Mutational analysis of a minibinder designed against a DUF924 protein

The target was a DUF924 domain-containing protein from Alphaproteobacteria.

Target sequence: MRDSKQDILNFWFVESSPDQWFTYDPTYDDEIAERFTLTYTMACEGLGDAWSQSADGALALCLLFDQIPRHIFHGTPRMFATDTEALAVAKYAIKRGFDQGLPHEQRFFLYLPFEHSEKPADQKRSLELFEGIADHNPRAAHVARQRYDTFARFGRFPERNAILRRPSTKEELAYLKTITSPSKL

Starting design: SEKRKERRKELIEKIEKLMKEARKLREMLEELNKSGEFDEEKVDKIMDKRFKVYEKLEKLEEELSQ

Folding the sequences together gives this model.
Amino acid sequence: MRDSKQDILNFWFVESSPDQWFTYDPTYDDEIAERFTLTYTMACEGLGDAWSQSADGALALCLLFDQIPRHIFHGTPRMFATDTEALAVAKYAIKRGFDQGLPHEQRFFLYLPFEHSEKPADQKRSLELFEGIADHNPRAAHVARQRYDTFARFGRFPERNAILRRPSTKEELAYLKTITSPSKL
Amino acid sequence: SEKRKERRKELIEKIEKLMKEARKLREMLEELNKSGEFDEEKVDKIMDKRFKVYEKLEKLEEELSQ
């Protein structure tokens, strides 16, 4: 692949600040698109599969499949298109203990694919994983619990309905009126 | 040369077969997710097979670049 896994990690953890990760600023999103669209496309064809064999590589793939498209394709269905790939990498990495070799800030991004899943077993696992790092990141554990509760109530994330052109139920519409800020998608 | 041209054709055909296998393995992963069978053991097996296909592709691409 043209970019190294270290190029992705350096961009995300060194060149970026935490307040940029979830703001979806157009200038930041354009920079991500300029730097990583080709790498993302190549990874979608399997050209990054070797990266799954190490902690740093698995983390870079999770960022590439889970976070990068959320910036490049923000507000469109394509932002979710590779969530299954990110989740597969995360499951593979955790089974091998690769998460235990990462700092807790980096573990957060390896675990995010579970929080993004609309499957019951994955949401249960998300809660467990984020509770395991709560001493270092209590905000992340709190948000994972909120996402679990939303999923448990509706069986999906109503915040995605408009983007995915999914009709909302009456109960989901009432819920959507009560939230003041878009939460994580 | 004719020998070199023939070898190159054989390597390209092998690469194309492996790329098809890689796509099939990606499709299997999506089908596991849809079916609710996306458990850790099944995911691990598919991801191992994908890595092994990648290893074979790397070797063939190296031979092709001679």
């Amino acid at each position: 692949m043209r970019d190294s896994k270290q190029d992705i990690l350096n961009f995300w953890f060194v060149e970026s600040s935490p307040d940029q990760w979830f703001t979806y600023d157009p200038t930041y999103d354009d920079e991500i698109a300029e730097r990583f669209t080709l790498t993302y496309t190549m990874a979608c064809e399997g050209l990054g599969d070797a990266w799954s064999q190490s902690a740093d590589g698995a983390l870079a793939l999770c960022l590439l499949f889970d976070q990068i498209p959320r910036h490049i394709f923000h507000g469109t269905p394509r932002m979710f298109a590779t969530d299954t790939e990110a989740l597969a990498v995360a499951k593979y990495a955790i089974k091998r203990g690769f998460d235990q070799g990462l700092p807790h800030e980096q573990r957060f991004f390896l675990y995010l694919p579970f929080e993004h899943s609309e499957k019951p077993a994955d949401q249960k696992r998300s809660l467990e994983l984020f509770e395991g790092i709560a001493d270092h990141n209590p905000r992340a554990a709190h948000v994972a619990r909120q996402r679990y509760d939303t999923f448990a109530r509706f069986g999906r994330f109503p915040e995605r309905n408009a983007i995915l052109r999914r009709p909302s139920t009456k109960e989901e519409l009432a819920y959507l009126k009560t939230i003041t800020s878009p939460s994580k998608l | 040369s004719e020998k070199r041209k023939e070898r190159r054709k054989e390597l390209i055909e092998k690469i194309e077969k492996l790329m098809k296998e890689a796509r099939k393995l990606r499709e299997m992963l999506e089908e596991l997710n849809k079916s609710g069978e996306f458990d850790e053991e099944k995911v691990d097996k598919i991801m191992d097979k994908r890595f092994k296909v990648y290893e074979k592709l790397e070797k063939l691409e190296e031979e092709l670049s001679q």

All structures and outcomes described here were computed, and none has been tested experimentally.

In the first round, the p.Arg50Lys/p.Phe51Gly variant showed greatly reduced predicted binding relative to the starting design. In the binder's second helix, Arg50 had formed salt bridges with target Asp49 and Glu85, while Phe51 had rested against target Ala50 and Gln53. The variant could not be placed reliably on the target. Lysine kept the charge but had less reach, and glycine removed the ring and is poorly suited to helices, so either could have contributed.

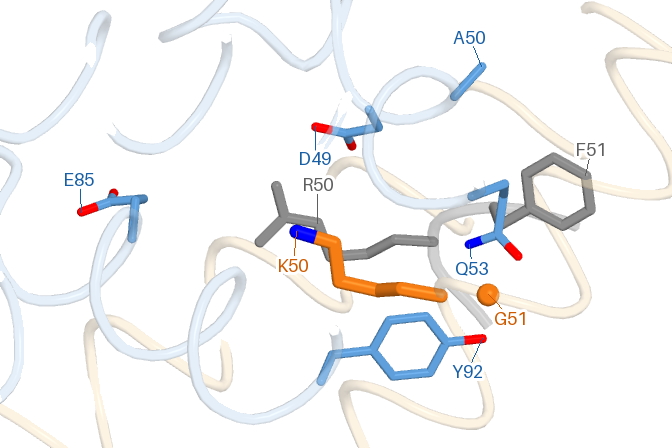
Close-up of p.Arg50Lys/p.Phe51Gly with target Asp49, Ala50, Gln53 and Glu85, showing old side chains in gray, new ones in orange and target residues in blue. Dashes in these pictures mark polar contacts in a single prediction; only those that persist from model to model count as bonds in the text.

The second round introduced p.Arg23Trp/p.Glu40Trp, which sharply weakened predicted affinity. Binder Arg23, in the first helix, had made no lasting contact, whereas Glu40, in the second, had lain against target Lys95. No dependable binding mode emerged. Two exposed charges had given way to bulky rings, but their separate effects were unknown.

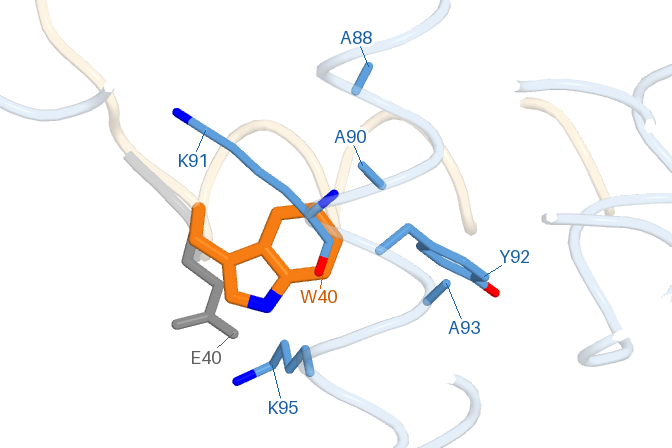
Close-up of p.Glu40Trp, superimposed on the earlier design's pose, with target Lys91, Tyr92 and Lys95.

Carrying p.Phe38Trp, the binder was predicted to bind much like the starting design. Phe38, in the loop between the binder's helices, had packed against target Thr84, Leu87, Ala88 and Lys91. Tryptophan kept this packing and reached Lys119, but lost a backbone hydrogen bond to Lys91. Binder Gly36 gained a backbone hydrogen bond to Lys119 and Asp44 a salt bridge with Lys95, while Glu30 no longer leaned on Thr84. The loop apparently had room for a larger ring without profiting from it, and phenylalanine was retained.

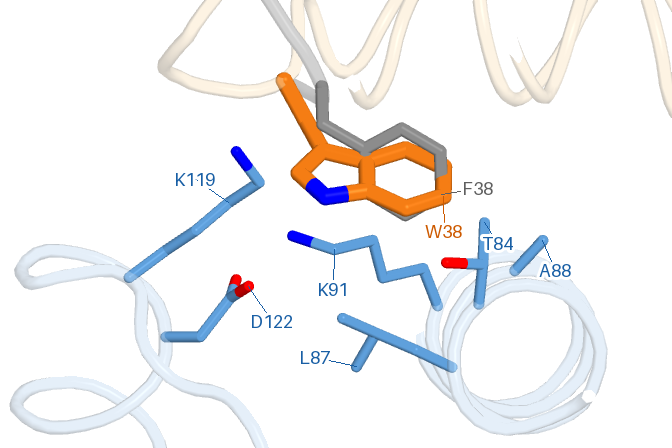
Close-up of p.Phe38Trp with target Thr84, Leu87, Ala88, Lys91 and Lys119.

The fourth round tested p.Phe51Ala, which was predicted to give a much worse binder. With the ring that had covered target Ala50 and Gln53 cut back to a methyl group, the complex became uncertain. Because alanine suits a helix well, this single mutation pointed to lost packing as the cause, and suggested that removing the ring could have sufficed to explain the first round.

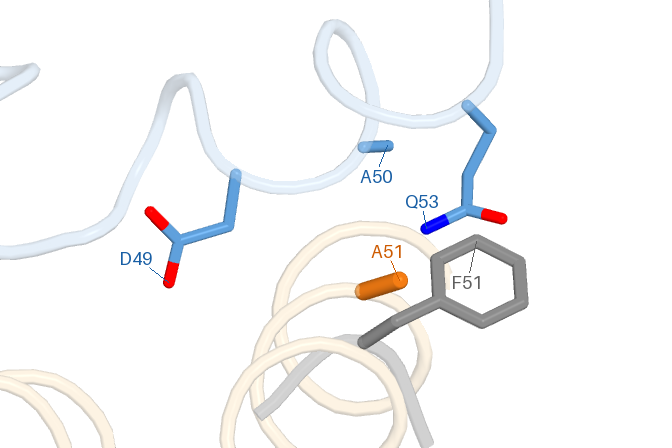
Close-up of p.Phe51Ala with target Asp49, Ala50 and Gln53.

Under p.Leu29Tyr/p.Glu30Tyr, modelled binding was far worse. These neighbors in the binder's first helix had packed against target Ala88 and Thr84, respectively, and the variant found no convincing position on the target. Two tyrosines may have been too large to fit where the binder lay close to this target helix, although neither was tested alone.

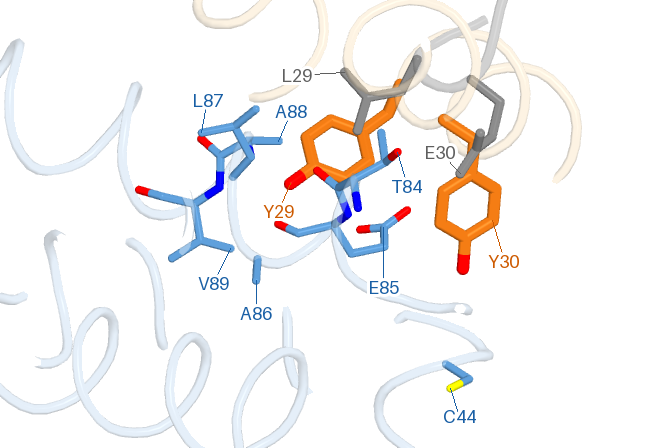
Close-up of p.Leu29Tyr/p.Glu30Tyr, superimposed on the earlier design's pose, with target Thr84, Glu85 and Ala88.

In the sixth round, p.Met47Tyr strongly disfavored predicted binding. Met47, in the binder's second helix, had nestled among target Ala88, Val89 and Tyr92, and its replacement left no well-defined complex. A flexible, nonpolar methionine can adapt to such a patch, whereas tyrosine's rigid ring and polar hydroxyl were probably harder to accommodate.

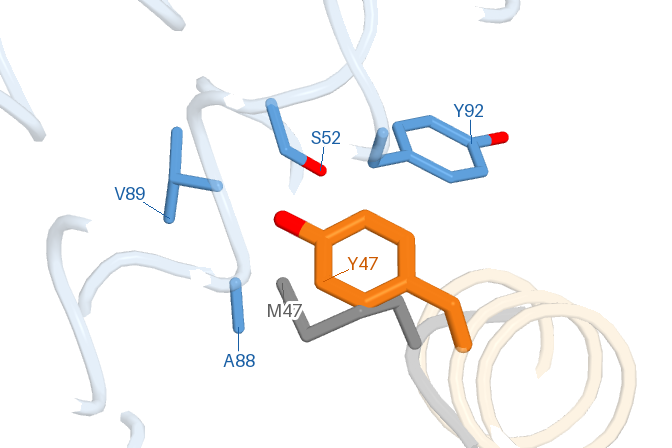
Close-up of p.Met47Tyr with target Ala88, Val89 and Tyr92.

The p.Glu40Tyr/p.Tyr54Trp variant showed essentially unchanged predicted binding. Binder Tyr40 exchanged the glutamate's contact with target Lys95 for packing against Lys91, Ile94 and Phe114 and a hydrogen bond to Arg125. Further along the second helix, Tyr54 had touched target Leu47 and Ala50, but tryptophan kept only Ala50. A gain at one site may have offset a loss at the other, or both may have been neutral. Position 40 could evidently accept at least one aromatic residue, but the starting design remained the best design so far.

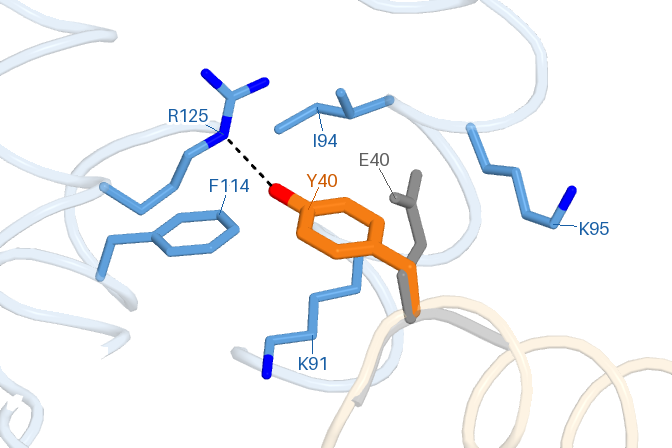
Close-up of p.Glu40Tyr with target Lys91, Ile94, Lys95, Phe114 and Arg125.

The eighth round introduced p.Val43Glu, which greatly weakened predicted affinity. Val43, in the binder's second helix, had sat against target Ala88 and Lys91, and the variant adopted no trustworthy pose. Although a nearby lysine might seem to invite an acidic partner, the valine probably occupied a sheltered, nonpolar site where a carboxylate would lose hydration without adequate compensation.

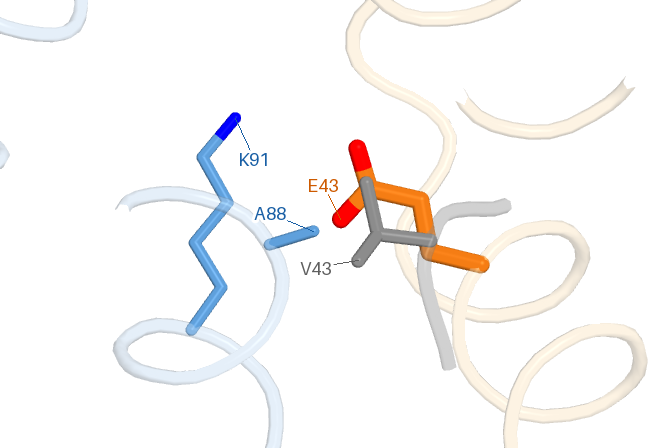
Close-up of p.Val43Glu with target Ala88 and Lys91.

Carrying p.Glu58Val, the binder was predicted to bind better than the starting design, and this variant became the best design so far. Neither residue at this position in the second helix made a persistent contact with the target. Nearby, binder Tyr54 began to pack against target Asp49, while Arg50 ceased to do so but kept its salt bridges. Removing a negative charge may have suited this acidic part of the target, but the contacts did not clearly explain the gain.

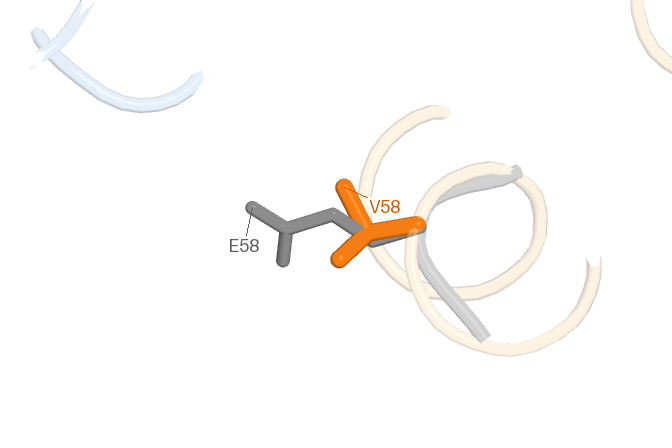
Close-up of p.Glu58Val, with no target residue near enough to be drawn.

The tenth round added p.Glu40Asp/p.Arg50Gln, giving what was predicted to be a much worse binder than the best design so far. Its placement on the target was unresolved. Aspartate shortened the binder side chain that had met target Lys95, and neutral glutamine could not reproduce the salt bridges to Asp49 and Glu85. Since position 40 had tolerated tyrosine, the loss of Arg50 was the likelier cause, though this pair could not establish it.

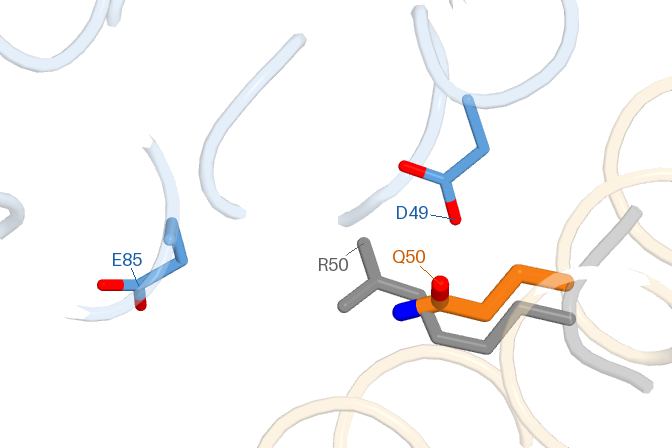
Close-up of p.Arg50Gln with target Asp49 and Glu85.

Under p.Phe38Leu/p.Arg50Tyr, computed binding was far worse, with no credible arrangement of the two chains. Leucine offered a smaller surface to the target patch around Leu87 and Lys91, and tyrosine removed the positive charge facing Asp49 and Glu85. Suspicion again fell on binder position 50, although a contribution from the loop could not be excluded.

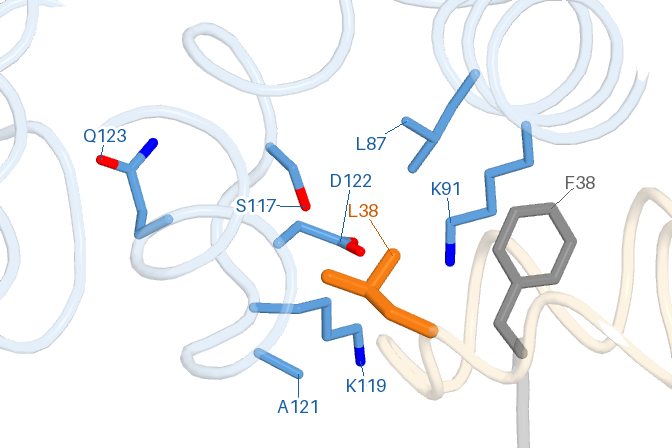
Close-up of p.Phe38Leu, superimposed on the earlier design's pose, with target Leu87, Lys91 and Lys119.

In the twelfth round, p.Leu57Met/p.Glu61Lys favored predicted binding, and both mutations were carried forward alongside Val58. The two positions lay toward the end of the binder's second helix, and neither engaged the target consistently before or after the change. Direct contacts therefore offered no explanation. Replacing glutamate with lysine made the binder less negative, as p.Glu58Val had done, which may have helped near the target's acidic residues, but the methionine could equally have been responsible.

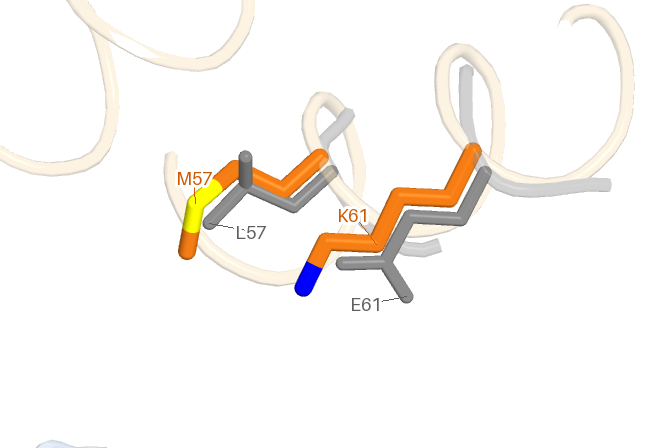
Close-up of p.Leu57Met/p.Glu61Lys, with no target residue near enough to be drawn.

The p.Glu16Arg/p.Phe38Asn variant showed about the same predicted binding as the best design so far, and was not retained. Position 16, in the binder's first helix, stayed clear of the target. Asn38 gave up the phenylalanine's contacts and only grazed target Ala121. Binder Asp39 gained a salt bridge with Lys91 but approached the like-charged Asp122, while Arg26 lost its hydrogen bond to the Cys44 backbone and Glu40 left Lys95. The loop's aromatic ring thus seemed dispensable in this setting, despite its extensive packing, perhaps because the loop could rearrange.

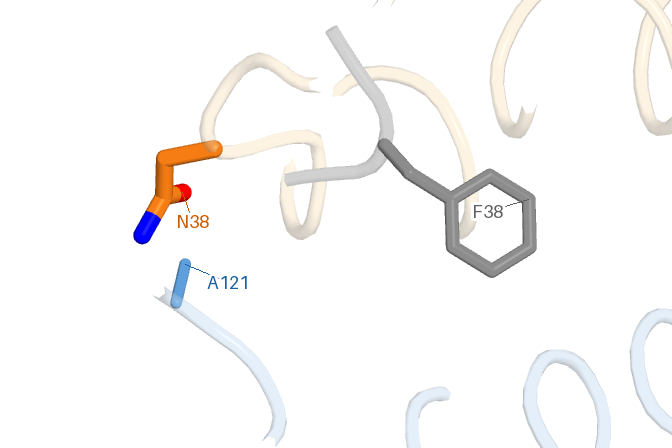
Close-up of p.Phe38Asn with target Ala121, the earlier binder being superimposed on the new pose.

The fourteenth round introduced p.Ala22Met/p.Tyr54Ser, which improved predicted affinity and gave a new best design so far. In the binder's first helix, Met22 reached target Gly46, where alanine had made no stable contact. Tyr54 had lain across target Leu47, Asp49 and Ala50; serine still touched Asp49 and formed hydrogen bonds to the backbone of Gly46 and Asp49. Binder Met57 now met Leu47 and Arg50 packed against Asp49 again, although Arg26 lost its interactions with Glu45 and Glu30 came close to the like-charged Glu85. A small hydroxyl side chain may have allowed a closer approach to the exposed backbone, but neither mutation could be credited alone.

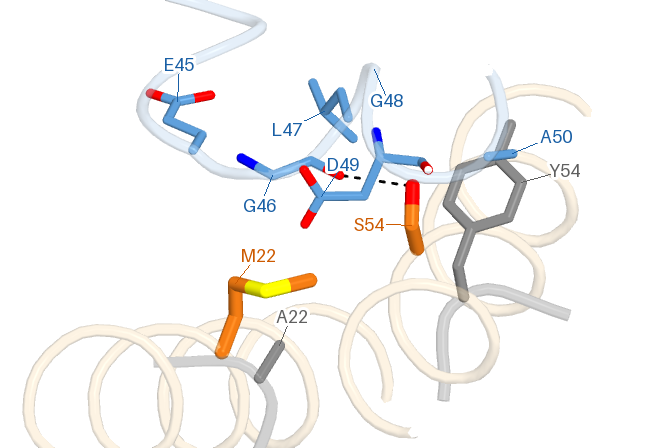
Close-up of p.Ala22Met/p.Tyr54Ser with target Glu45, Gly46, Leu47, Asp49 and Ala50.

Carrying p.Arg50Ala, the binder was predicted to bind far worse than the best design so far. Alanine removed both the packing and the salt bridge with target Asp49, and no reliable complex remained. This mutation isolated the importance of binder Arg50. Together with the paired variants containing lysine, glutamine or tyrosine, it suggested that the site preferred arginine's combination of reach, charge and hydrogen bonding.

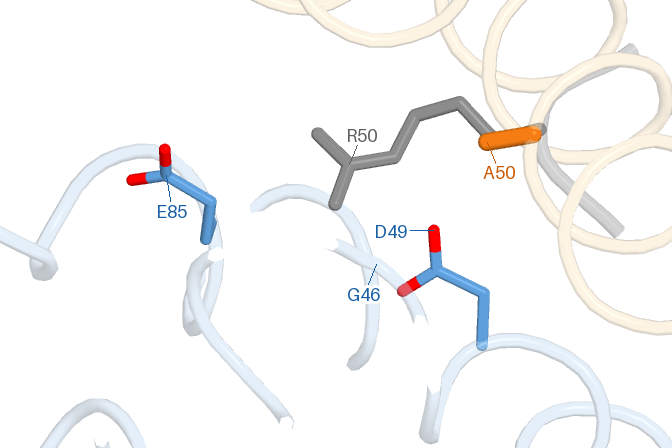
Close-up of p.Arg50Ala, superimposed on the earlier design's pose, with target Gly46, Asp49 and Glu85.

The sixteenth round tested p.Glu55Lys/p.Ser65Ala, which was predicted to be a roughly neutral change and was not adopted. In the binder's second helix, position 55 merely brushed target Ala50 with either charge, and position 65 remained out of contact. Making this helix more positive was therefore not enough in itself to improve the prediction.

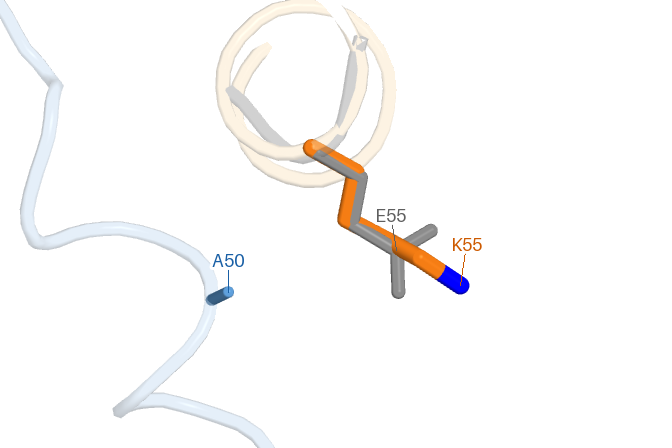
Close-up of p.Glu55Lys with target Ala50.

The best design overall came from the fourteenth round and carried p.Ala22Met/p.Tyr54Ser/p.Leu57Met/p.Glu58Val/p.Glu61Lys. It was predicted to bind far better than the starting design, through a confidently modelled interface in which binder Lys61 had also come to rest against target Leu47.

Final design: SEKRKERRKELIEKIEKLMKEMRKLREMLEELNKSGEFDEEKVDKIMDKRFKVSEKMVKLKEELSQ

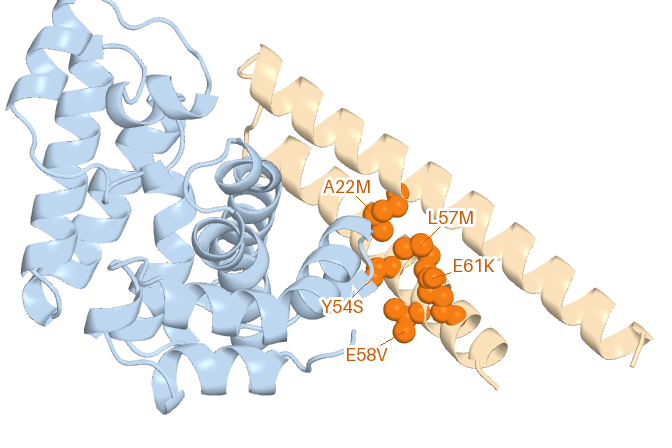
The whole final complex, with the target in pale blue, the binder in pale orange and side chains that differ from the starting design as orange spheres.

Taken together, the predictions favored a binder that preserved four positions on its second helix: a compact nonpolar residue at 43 against target Ala88 and Lys91, a flexible nonpolar one at 47 among Ala88, Val89 and Tyr92, arginine at 50 facing Asp49, and a large hydrophobic ring at 51 over Ala50 and Gln53. Around this core, acidic binder residues 41, 44 and 48 paired with target Lys95 and Arg96, Arg26 paired with Glu85, and Asn33 hydrogen-bonded to Thr84 and Lys119, although these positions were never mutated.

The predicted gains arose at the edge of the interface near target Gly46 to Asp49. They favored methionine at binder position 22 together with a small hydrogen-bonding residue at 54, valine rather than glutamate at 58, and methionine at 57 together with lysine at 61. Position 38 was comparatively permissive, and position 40 accepted tyrosine in one pairing. The changes to avoid, according to the predictions, were an acidic residue at 43, a rigid polar ring at 47, replacement of Arg50, a small residue at 51, and paired bulky aromatics at 29 and 30 or at 23 and 40.